Designing a nanobody against a plasmid stabilization protein

The target is a plasmid stabilization protein from Nostocales: MNLGIDSSNQQLNKNKVVFLDKARIALDALQNDEQAKVMHVINCLEEFPNSSLVKINQLKSIPNYFIARSGIYRIIFEFKPEQITIVDIVNRNRLEMLYSSLA

The starting nanobody, numbered sequentially rather than by an antibody scheme: QVQLVESGGGVVQPGRSLRLSCAASGFTGSVLSMGWYRQAPGKQRELVASILLIVDRINYADSVKGRFTISRDNSKNTMYLQMNSLKPEDTAVYYCAKHALDEDGLADYWGQGTQVTVSS

Predicted complex (target, then binder):
């Protein structure tokens, strides 16, 4: 705490996490245990890029976009200074479905 | 097995246009993004344009914004790069790429490249 205002100081040192509507919808659709695991990873992003407990890859083709892994789910997010925007939460198999017309 | 085949490269005068194509076949994995890269002699390979397929977003390098347009035709499994107002600085080997996710990480697939030469 800033010696008299403790709670505000803690929040200023972490990323603010916001969800796009489709990410919120995708999260809410998960079964309870999967939802909890995905939320644990998302909470770790408050300390990104300092979060070493989660596997995160940067997309080579689009700057400022990253993917965090939670089991078979992929959490796509944008990182800006002090803000994480959760863009989508996708099943790995859904990525293949996005390309089903290519088969 | 995934194959990426570029076509459409050539020698053109400054100010002219070229359209590159990248035909993909044999895909069985989860593709996150796809795009065009280029490598000029003595330089590192650089991103030119990309599509993030997860969210259908497009990104361009600053040096090509307003001149190049990436697009795709899903029915033909083909990605395109329309290159207008070409400059000598655009001379490079152009590669198409797909970046896929497997169980353990990212897997990258590359074409063989097509030469684009812009010279007077």
């Amino acid at each position: 705490m800033n010696l008299g205002i403790d709670s505000s100081n803690q929040q200023l040192n972490k990323n603010k996490v916001v969800f796009l509507d489709k990410a919120r919808i995708a999260l809410d659709a998960l079964q309870n245990d999967e939802q909890a695991k995905v939320m644990h990873v998302i909470n770790c992003l408050e300390e990104f890029p300092n979060s070493s407990l989660v596997k995160i890859n940067q997309l080579k083709s689009i700057p400022n976009y990253f993917i965090a892994r939670s089991g078979i789910y992929r959490i796509i997010f944008e990182f800006k200074p002090e803000q994480i925007t959760i863009v989508d939460i996708v099943n790995r198999n859904r990525l293949e479905m996005l390309y089903s017309s290519l088969a | 097995q995934v194959q990426l085949v570029e076509s459409g490269g050539g020698v053109v005068q400054p100010g002219r246009s070229l359209r590159l194509s990248c035909a993909a076949s044999g895909f069985t994995g989860s593709v996150l993004s796809m795009g065009w890269y280029r490598q000029a002699p003595g330089k590192q390979r650089e991103l030119v344009a990309s599509i993030l397929l997860i969210v259908d977003r497009i990104n361009y390098a600053d040096s090509v914004k307003g001149r190049f347009t990436i697009s795709r035709d899903n029915s033909k499994n083909t990605m395109y790069l329309q290159m207008n107002s070409l400059k000598p600085e655009d001379t490079a080997v152009y590669y198409c790429a797909k970046h896929a996710l497997d169980e353990d990480g990212l897997a990258d697939y590359w074409g063989q490249g097509t030469q684009v030469t812009v010279s007077s």

Every structure here is computed, and every verdict on binding is a prediction from those models, not a measurement.

Would H99E, in CDR3, likely compromise the binder's hold on the target? Unlikely; the hold is predicted to tighten. The starting design finds no reliable placement, whereas this variant does. Its E99 rests against target L59 and K60, and hydrogen bonds to the backbone of K60 and S61 and to the S61 side chain. A carboxylate accepts hydrogen bonds well from backbone amides and hydroxyls, which probably explains why it suits this loop. The variant becomes the best design so far.

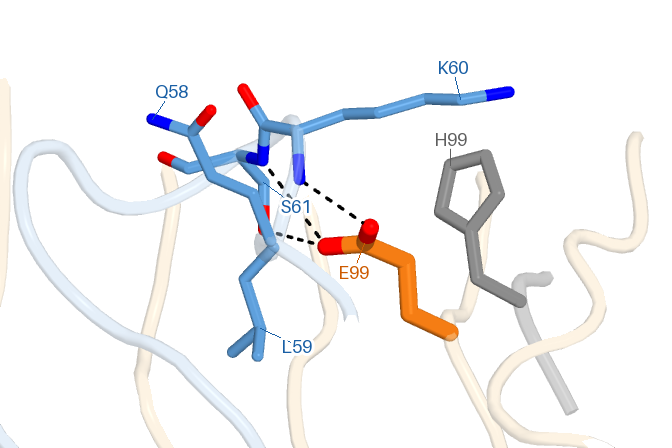
H99E beside target Q58, L59, K60 and S61, with the old side chain in gray, the new one in orange and target residues in blue. Each close-up shows one of several predicted models, with close polar atoms joined by dashes; some don't hold up in repeat predictions, and the text doesn't count them.

Is the variant with V55Y and L101Q worth pursuing? No, it is predicted to bind far worse, and its placement becomes uncertain. Beforehand, binder V55 in CDR2 only grazes target L20 and V87, while binder L101 in CDR3 lies against target I67 and R74. A polar glutamine may spoil that packing, or the tyrosine may be too bulky.

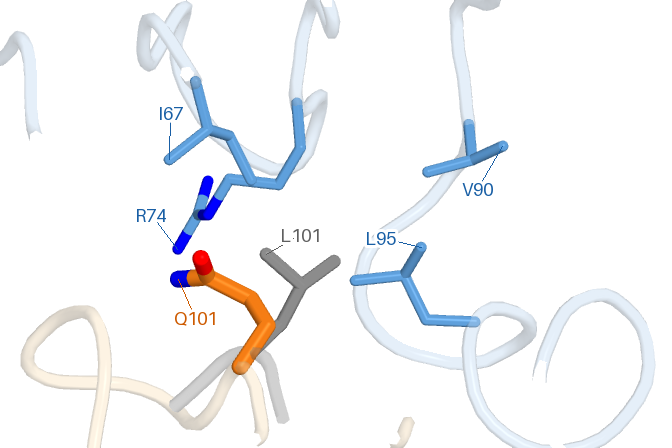
L101Q with target I67, R74, V90 and L95.

Before G26I, F27V, G29W and E99Y go on the order sheet, do they hurt binding? Yes, predicted binding suffers badly, and no dependable complex emerges. Of the CDR1 residues replaced, only F27 reaches the target, brushing its Y99. Tyrosine at binder position 99 cannot reproduce the carboxylate's hydrogen bonding, a plausible cause, though a reshaped CDR1 could contribute.

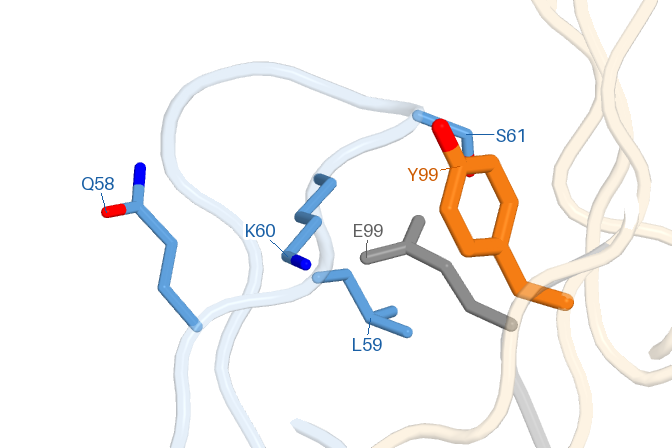
E99Y beside target Q58 through S61.

Do G29F, E99G, D104G and G105S give the target a stronger partner than the best design so far? No, a much weaker one is predicted, with no settled orientation. Binder G29 has no lasting contact, and D104 and G105 only skim the area around target N57. Removing the E99 side chain sacrifices the most obvious interactions, but relocating glycines may also change how the loops bend.

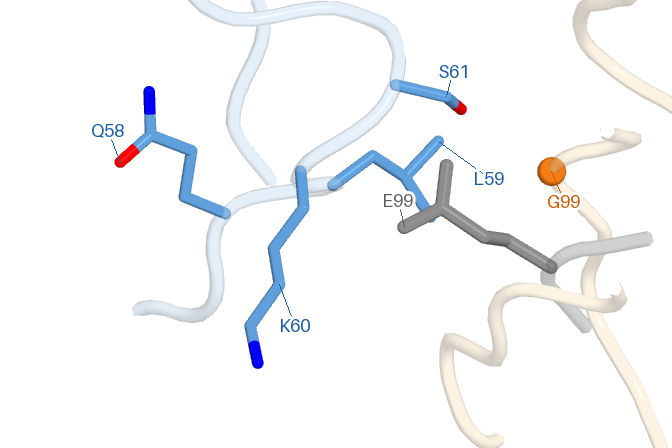
E99G beside target Q58 through S61.

What do F27Q, V31G, S50L and E99Y do to affinity? They are expected to lower it sharply, and the binder no longer docks convincingly. Its F27 and V31 have little or no contact to lose. Its S50 and E99, however, both hydrogen bond to target S61, so bulkier, less polar replacements may undo two attachments to one residue.

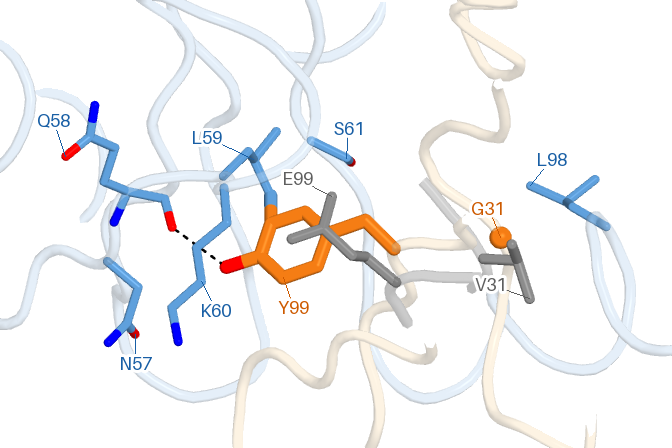
E99Y and V31G with target N57 through S61 and L98.

Would L32K, S50D, G105D and D108I make the binder better? Probably not; it looks far worse, with no trustworthy placement. In the best design so far, binder L32 nestles against target I67 and I76, and binder D108 forms a salt bridge with target K60. The variant puts a charge at the hydrophobic contact and removes one from the ionic pair. Either could be costly, as could the new aspartates near target S61 and N57.

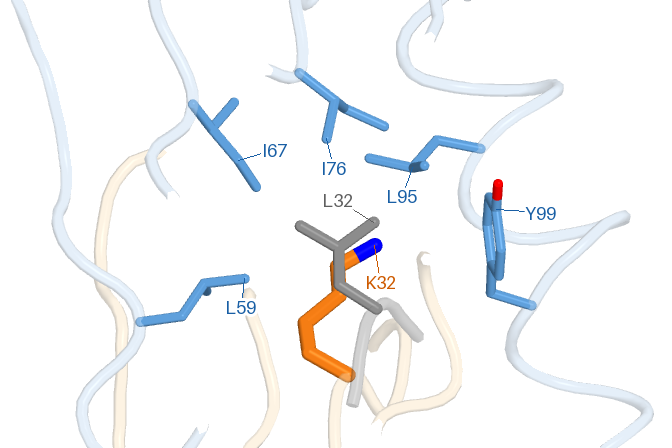
L32K with target L59, I67, I76, L95 and Y99.

Would S50Q, I51A, V55L and D104W likely loosen the binder's hold? Yes, severely, and the model cannot place the variant with confidence. Among the original residues, only S50 is firmly engaged, at target S61. Glutamine may be too long for that spot, although trimming binder I51 or enlarging the lightly touching V55 and D104 could also matter.

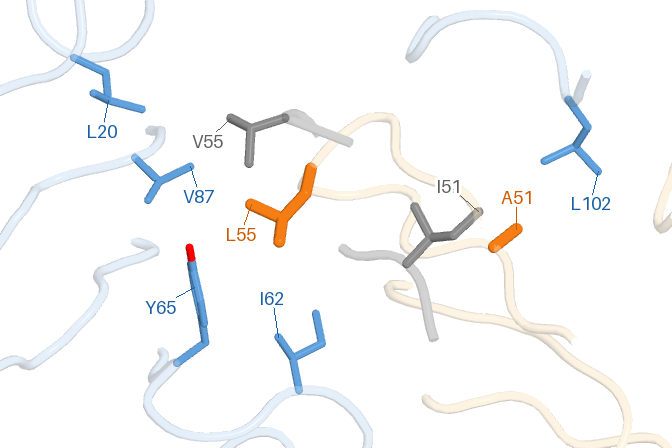
V55L and I51A with target L20, I62, Y65, V87 and L102.

Is the variant with S33E, M34S, V55I and L106I worth pursuing for binding? No, computed binding is far worse, and no clear arrangement remains. It replaces binder S33, another hydrogen bonding partner of target S61, and binder L106, which sits against target N57, L59 and I67. Binder M34 makes no regular contact, but this position usually points into a nanobody's core, so serine might disturb the fold.

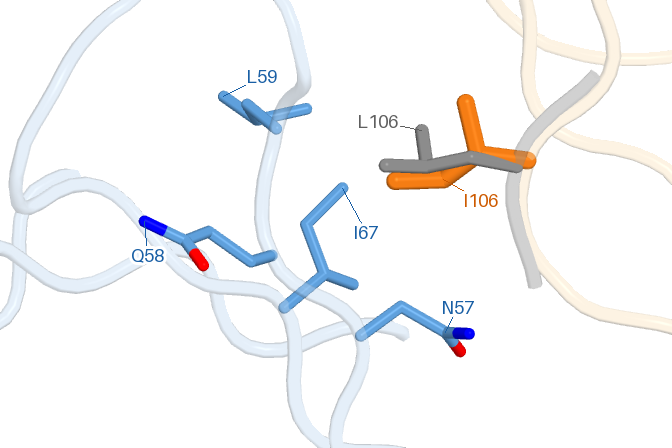
L106I with target N57, Q58, L59 and I67.

Before ordering S33G, D56G, I58T and E99L, should we expect them to hurt binding? Yes, the predicted loss is large, and the docking becomes unreliable. Binder D56 and I58 do not consistently touch the target. The likelier trouble is that neither glycine at 33 nor leucine at 99 has a side chain that can hydrogen bond to target S61.

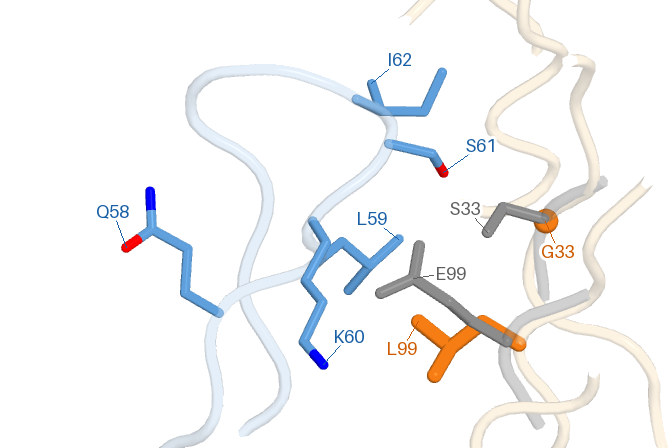
E99L and S33G, laid onto the earlier design's pose, with target Q58 through I62.

Does D102E give the target a stronger partner than the best design so far? No, a weaker one is predicted. Binder D102 hydrogen bonds through its backbone to target R74, whereas E102 keeps no stable contact, and neighboring L101 comes away from target I67. The charge is unchanged, so the extra methylene presumably alters how CDR3 sits. Even a backbone contact can depend on the side chain.

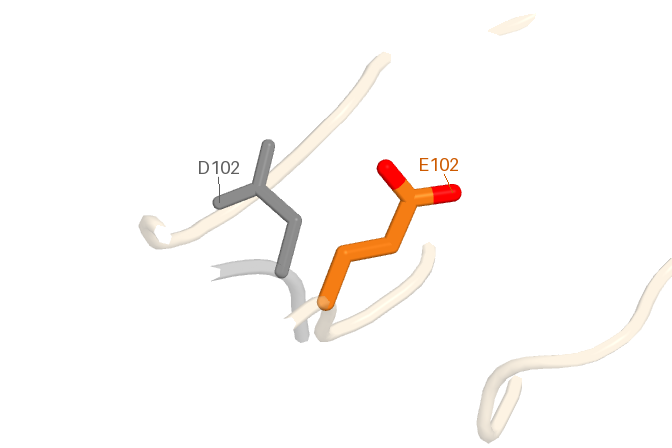
D102E, with no target residue close enough to be drawn.

What does L106I alone do to affinity? It lowers the predicted affinity. Isoleucine meets the same target residues as leucine: N57, L59 and I67. Elsewhere, binder S30 gains contact with target Y99 and binder Y37 with target S61, but binder D102 loses its backbone hydrogen bond to target R74. Branching closer to the backbone may nudge CDR3 unfavorably in this particular arrangement.

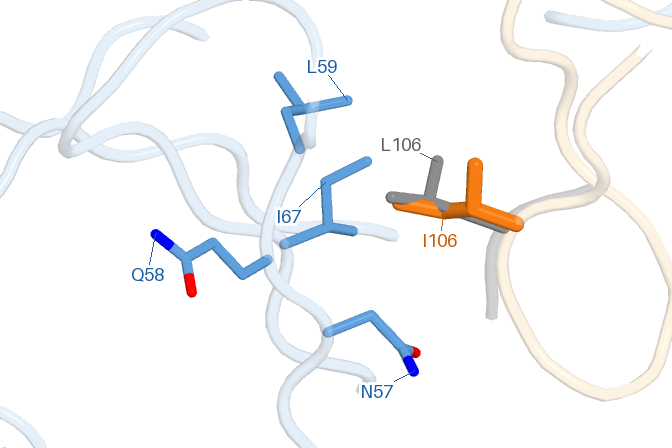
L106I beside target N57, Q58, L59 and I67.

Would S33G and E99G make the binder better? Probably not; it looks worse, and it shifts on the target. Binder G33 merely brushes target I62, and G99 offers only a backbone hydrogen bond to target S61. Binder D108 picks up bonds to the backbone of target K60 and S61, but binder S50 loses its own bond there, and binder L32 leaves target I67. The substitute carboxylate apparently cannot make up for what is lost.

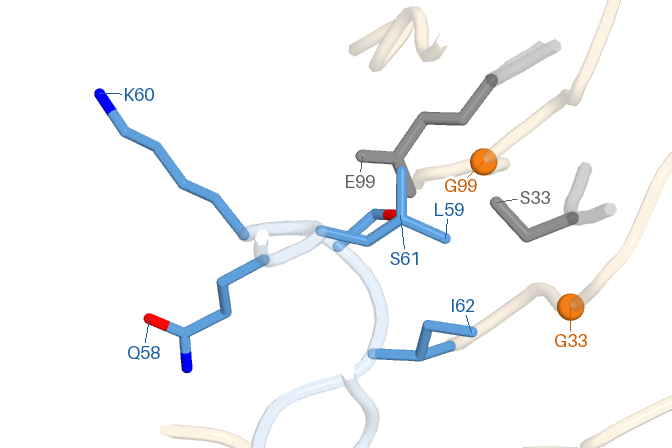
E99G and S33G with target Q58 through I62.

Would R57W and L106K likely compromise the hold? Yes, the modelled hold weakens. Binder R57 hydrogen bonds to target Y65 and forms a salt bridge with target E78, while tryptophan only leans on Y65. Binder K106 keeps leucine's packing partners and adds a hydrogen bond to the backbone of target Q58, and binder S30 gains one to the backbone of target E96. The lost salt bridge, or a charge beside target L59 and I67, may outweigh these gains.

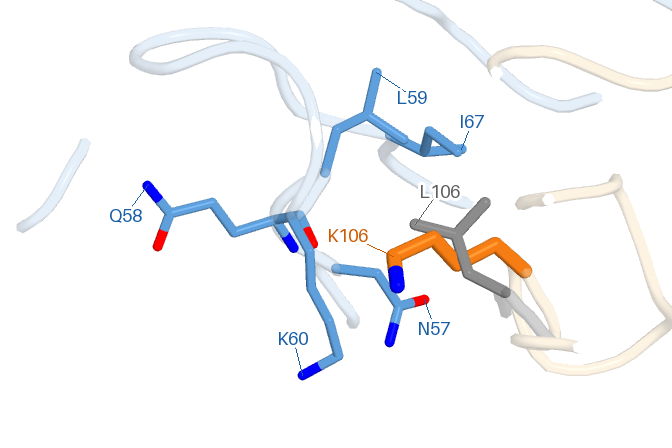
L106K with target N57 through K60 and I67.

Is the variant with G29P, S50R, I51V and L53V worth pursuing? No, it is expected to bind far worse, and it has no well-defined position on the target. Of the residues replaced, only S50 touches the target consistently. Arginine probably cannot fit where that small serine meets target S61, though proline could also distort CDR1.

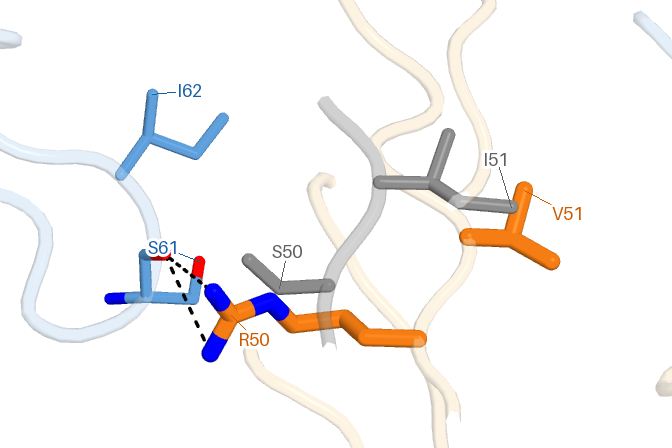
S50R and I51V with target S61 and I62.

Before G26L, S33K, S50Y and R57K go on the order sheet, do they hurt binding? Yes, predicted binding falls steeply, leaving no credible complex. Both binder serines that bond to target S61 become large residues, which suggests crowding. Lysine at 57 keeps arginine's charge but may not reproduce its bonds to target Y65 and E78.

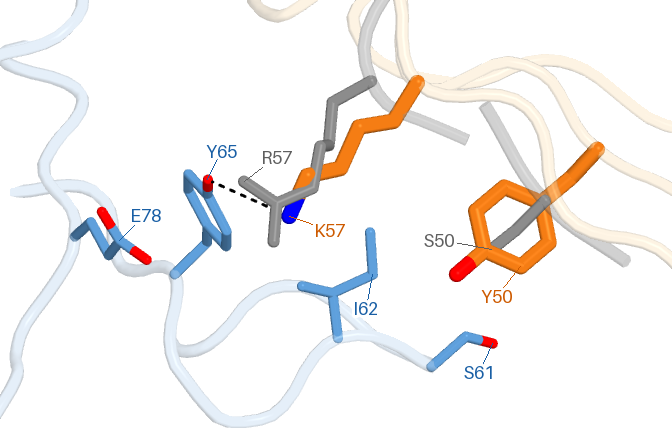
R57K and S50Y with target S61, I62, Y65 and E78.

Do G26L, S50K, E99F and D104K give the target a stronger partner? No, the computed partner is far weaker, and where it would sit is unclear. Binder G26 and D104 have little or no contact to give up, but S50 and E99 both bond to the target's K60 and S61 loop. Losing those bonds is a likely cause, and the added positive charge may be unwelcome near the target's lysines.

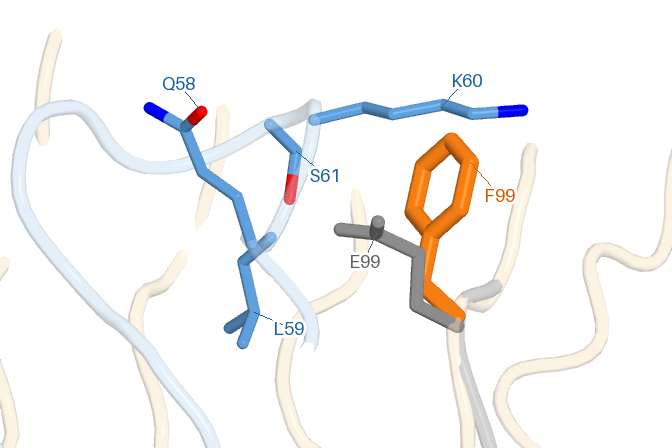
E99F, laid onto the earlier design's pose, with target Q58 through S61.

What do S30A, L52I, V55I and D108E do to affinity? They raise the predicted affinity, and all four are carried forward in the new best design so far. The binder shifts. Its residue 52 goes from touching target I62 and Y65 to touching S61 and I62, while its I55 settles against target Y65, where valine only grazed L20 and V87. Binder A30 lightly meets target R92, R94, L95 and Y99, whereas serine had no regular partner.

There are losses too: binder E108 lacks aspartate's salt bridge to target K60, and binder L47 and S50 part from target S61. A better hydrophobic fit in CDR2 may compensate, but no single substitution can be given the credit.

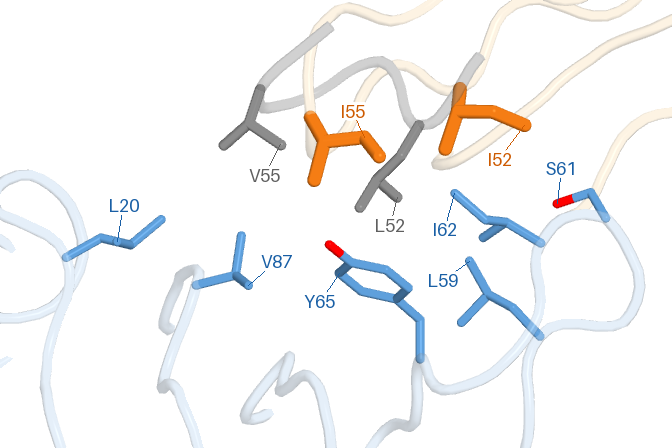
L52I and V55I with target L20, L59, S61, I62, Y65 and V87.

Would R57L and L106I make the binder better? Probably, yes; predicted binding improves, and both join the best design so far. The local contacts do little to explain it. Binder R57 by now only skims target I62, and leucine skims I62 and Y65, while I106 keeps target N57 but gives up L59 and I67.

The binder moves again, however. Its F27 reaches target A103, its A30 meets target E96, and its V31 forms a hydrogen bond with target Y99, backbone to backbone. These gains may outweigh the contacts that binder L32, I52 and I54 lose with target I67, S61 and K22, respectively. Since L106I alone is unfavorable in the earlier design, either its effect depends on its surroundings or R57L offsets it.

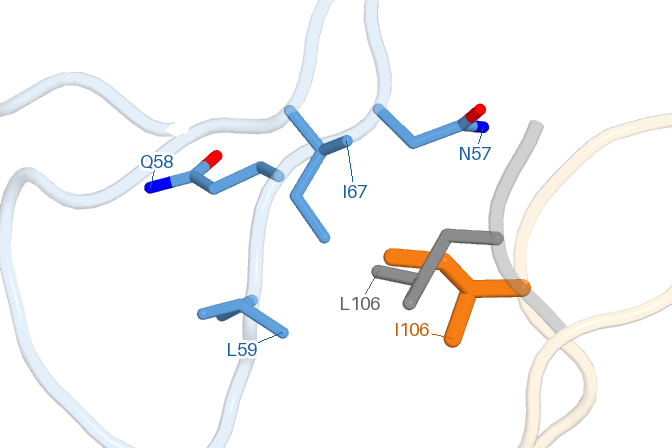
L106I near target N57, Q58, L59 and I67.

Would L101R and E108R likely compromise the binder's hold? Yes, greatly, and the model no longer finds a convincing fit. In the best design so far, binder L101 lies against target R92 and L95, and binder E108 now forms a salt bridge with target K60. Each arginine would face a positive target residue, so repulsion is a reasonable explanation. Neither substitution is kept.

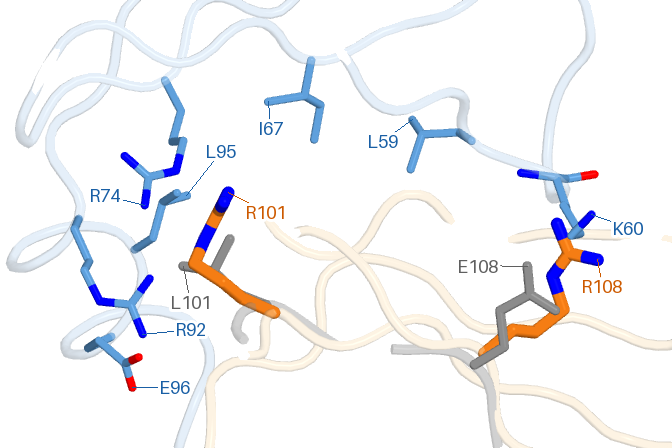
L101R and E108R, laid onto the earlier design's pose, with target residues including K60, R74, R92 and L95.

The best design overall carries S30A, L52I, V55I, R57L, H99E, L106I and D108E. It has a confidently modelled interface and is predicted to bind far better than the start.

Its sequence is: QVQLVESGGGVVQPGRSLRLSCAASGFTGAVLSMGWYRQAPGKQRELVASIILIIDLINYADSVKGRFTISRDNSKNTMYLQMNSLKPEDTAVYYCAKEALDEDGIAEYWGQGTQVTVSS

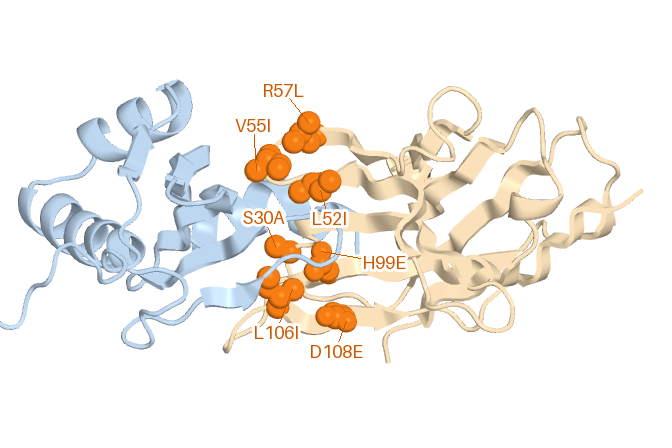
The whole final complex, with the target in pale blue, the binder in pale orange and side chains that differ from the start as orange spheres.

The predictions favor a precise polar grip on the target's loop from L59 to S61. Glutamate at binder position 99 bonds to that loop, and it is the only substitution shown to help by itself. Small serines at binder 33 and 50 also bond to target S61, and an acidic residue at binder 108 pairs with target K60.

Around that grip, they favor hydrophobic side chains of moderate size: binder I52 on target I62, I54 on target I76 and Y99, I55 on target Y65, I76 and V87, and L101 on target R92 and L95. The target's C-terminal stretch is held by packing from binder F27, A30 and L53, by backbone hydrogen bonds from binder A30, V31 and L53, and by nearby framework residues.

The predictions argue against replacing binder E99, enlarging the serines at 33 and 50, lengthening D102, or pointing positive charges at target K60 and R92. Apart from D102E, these warnings rest on variants with several substitutions, and a substitution is worth judging afresh whenever the binder shifts on the target.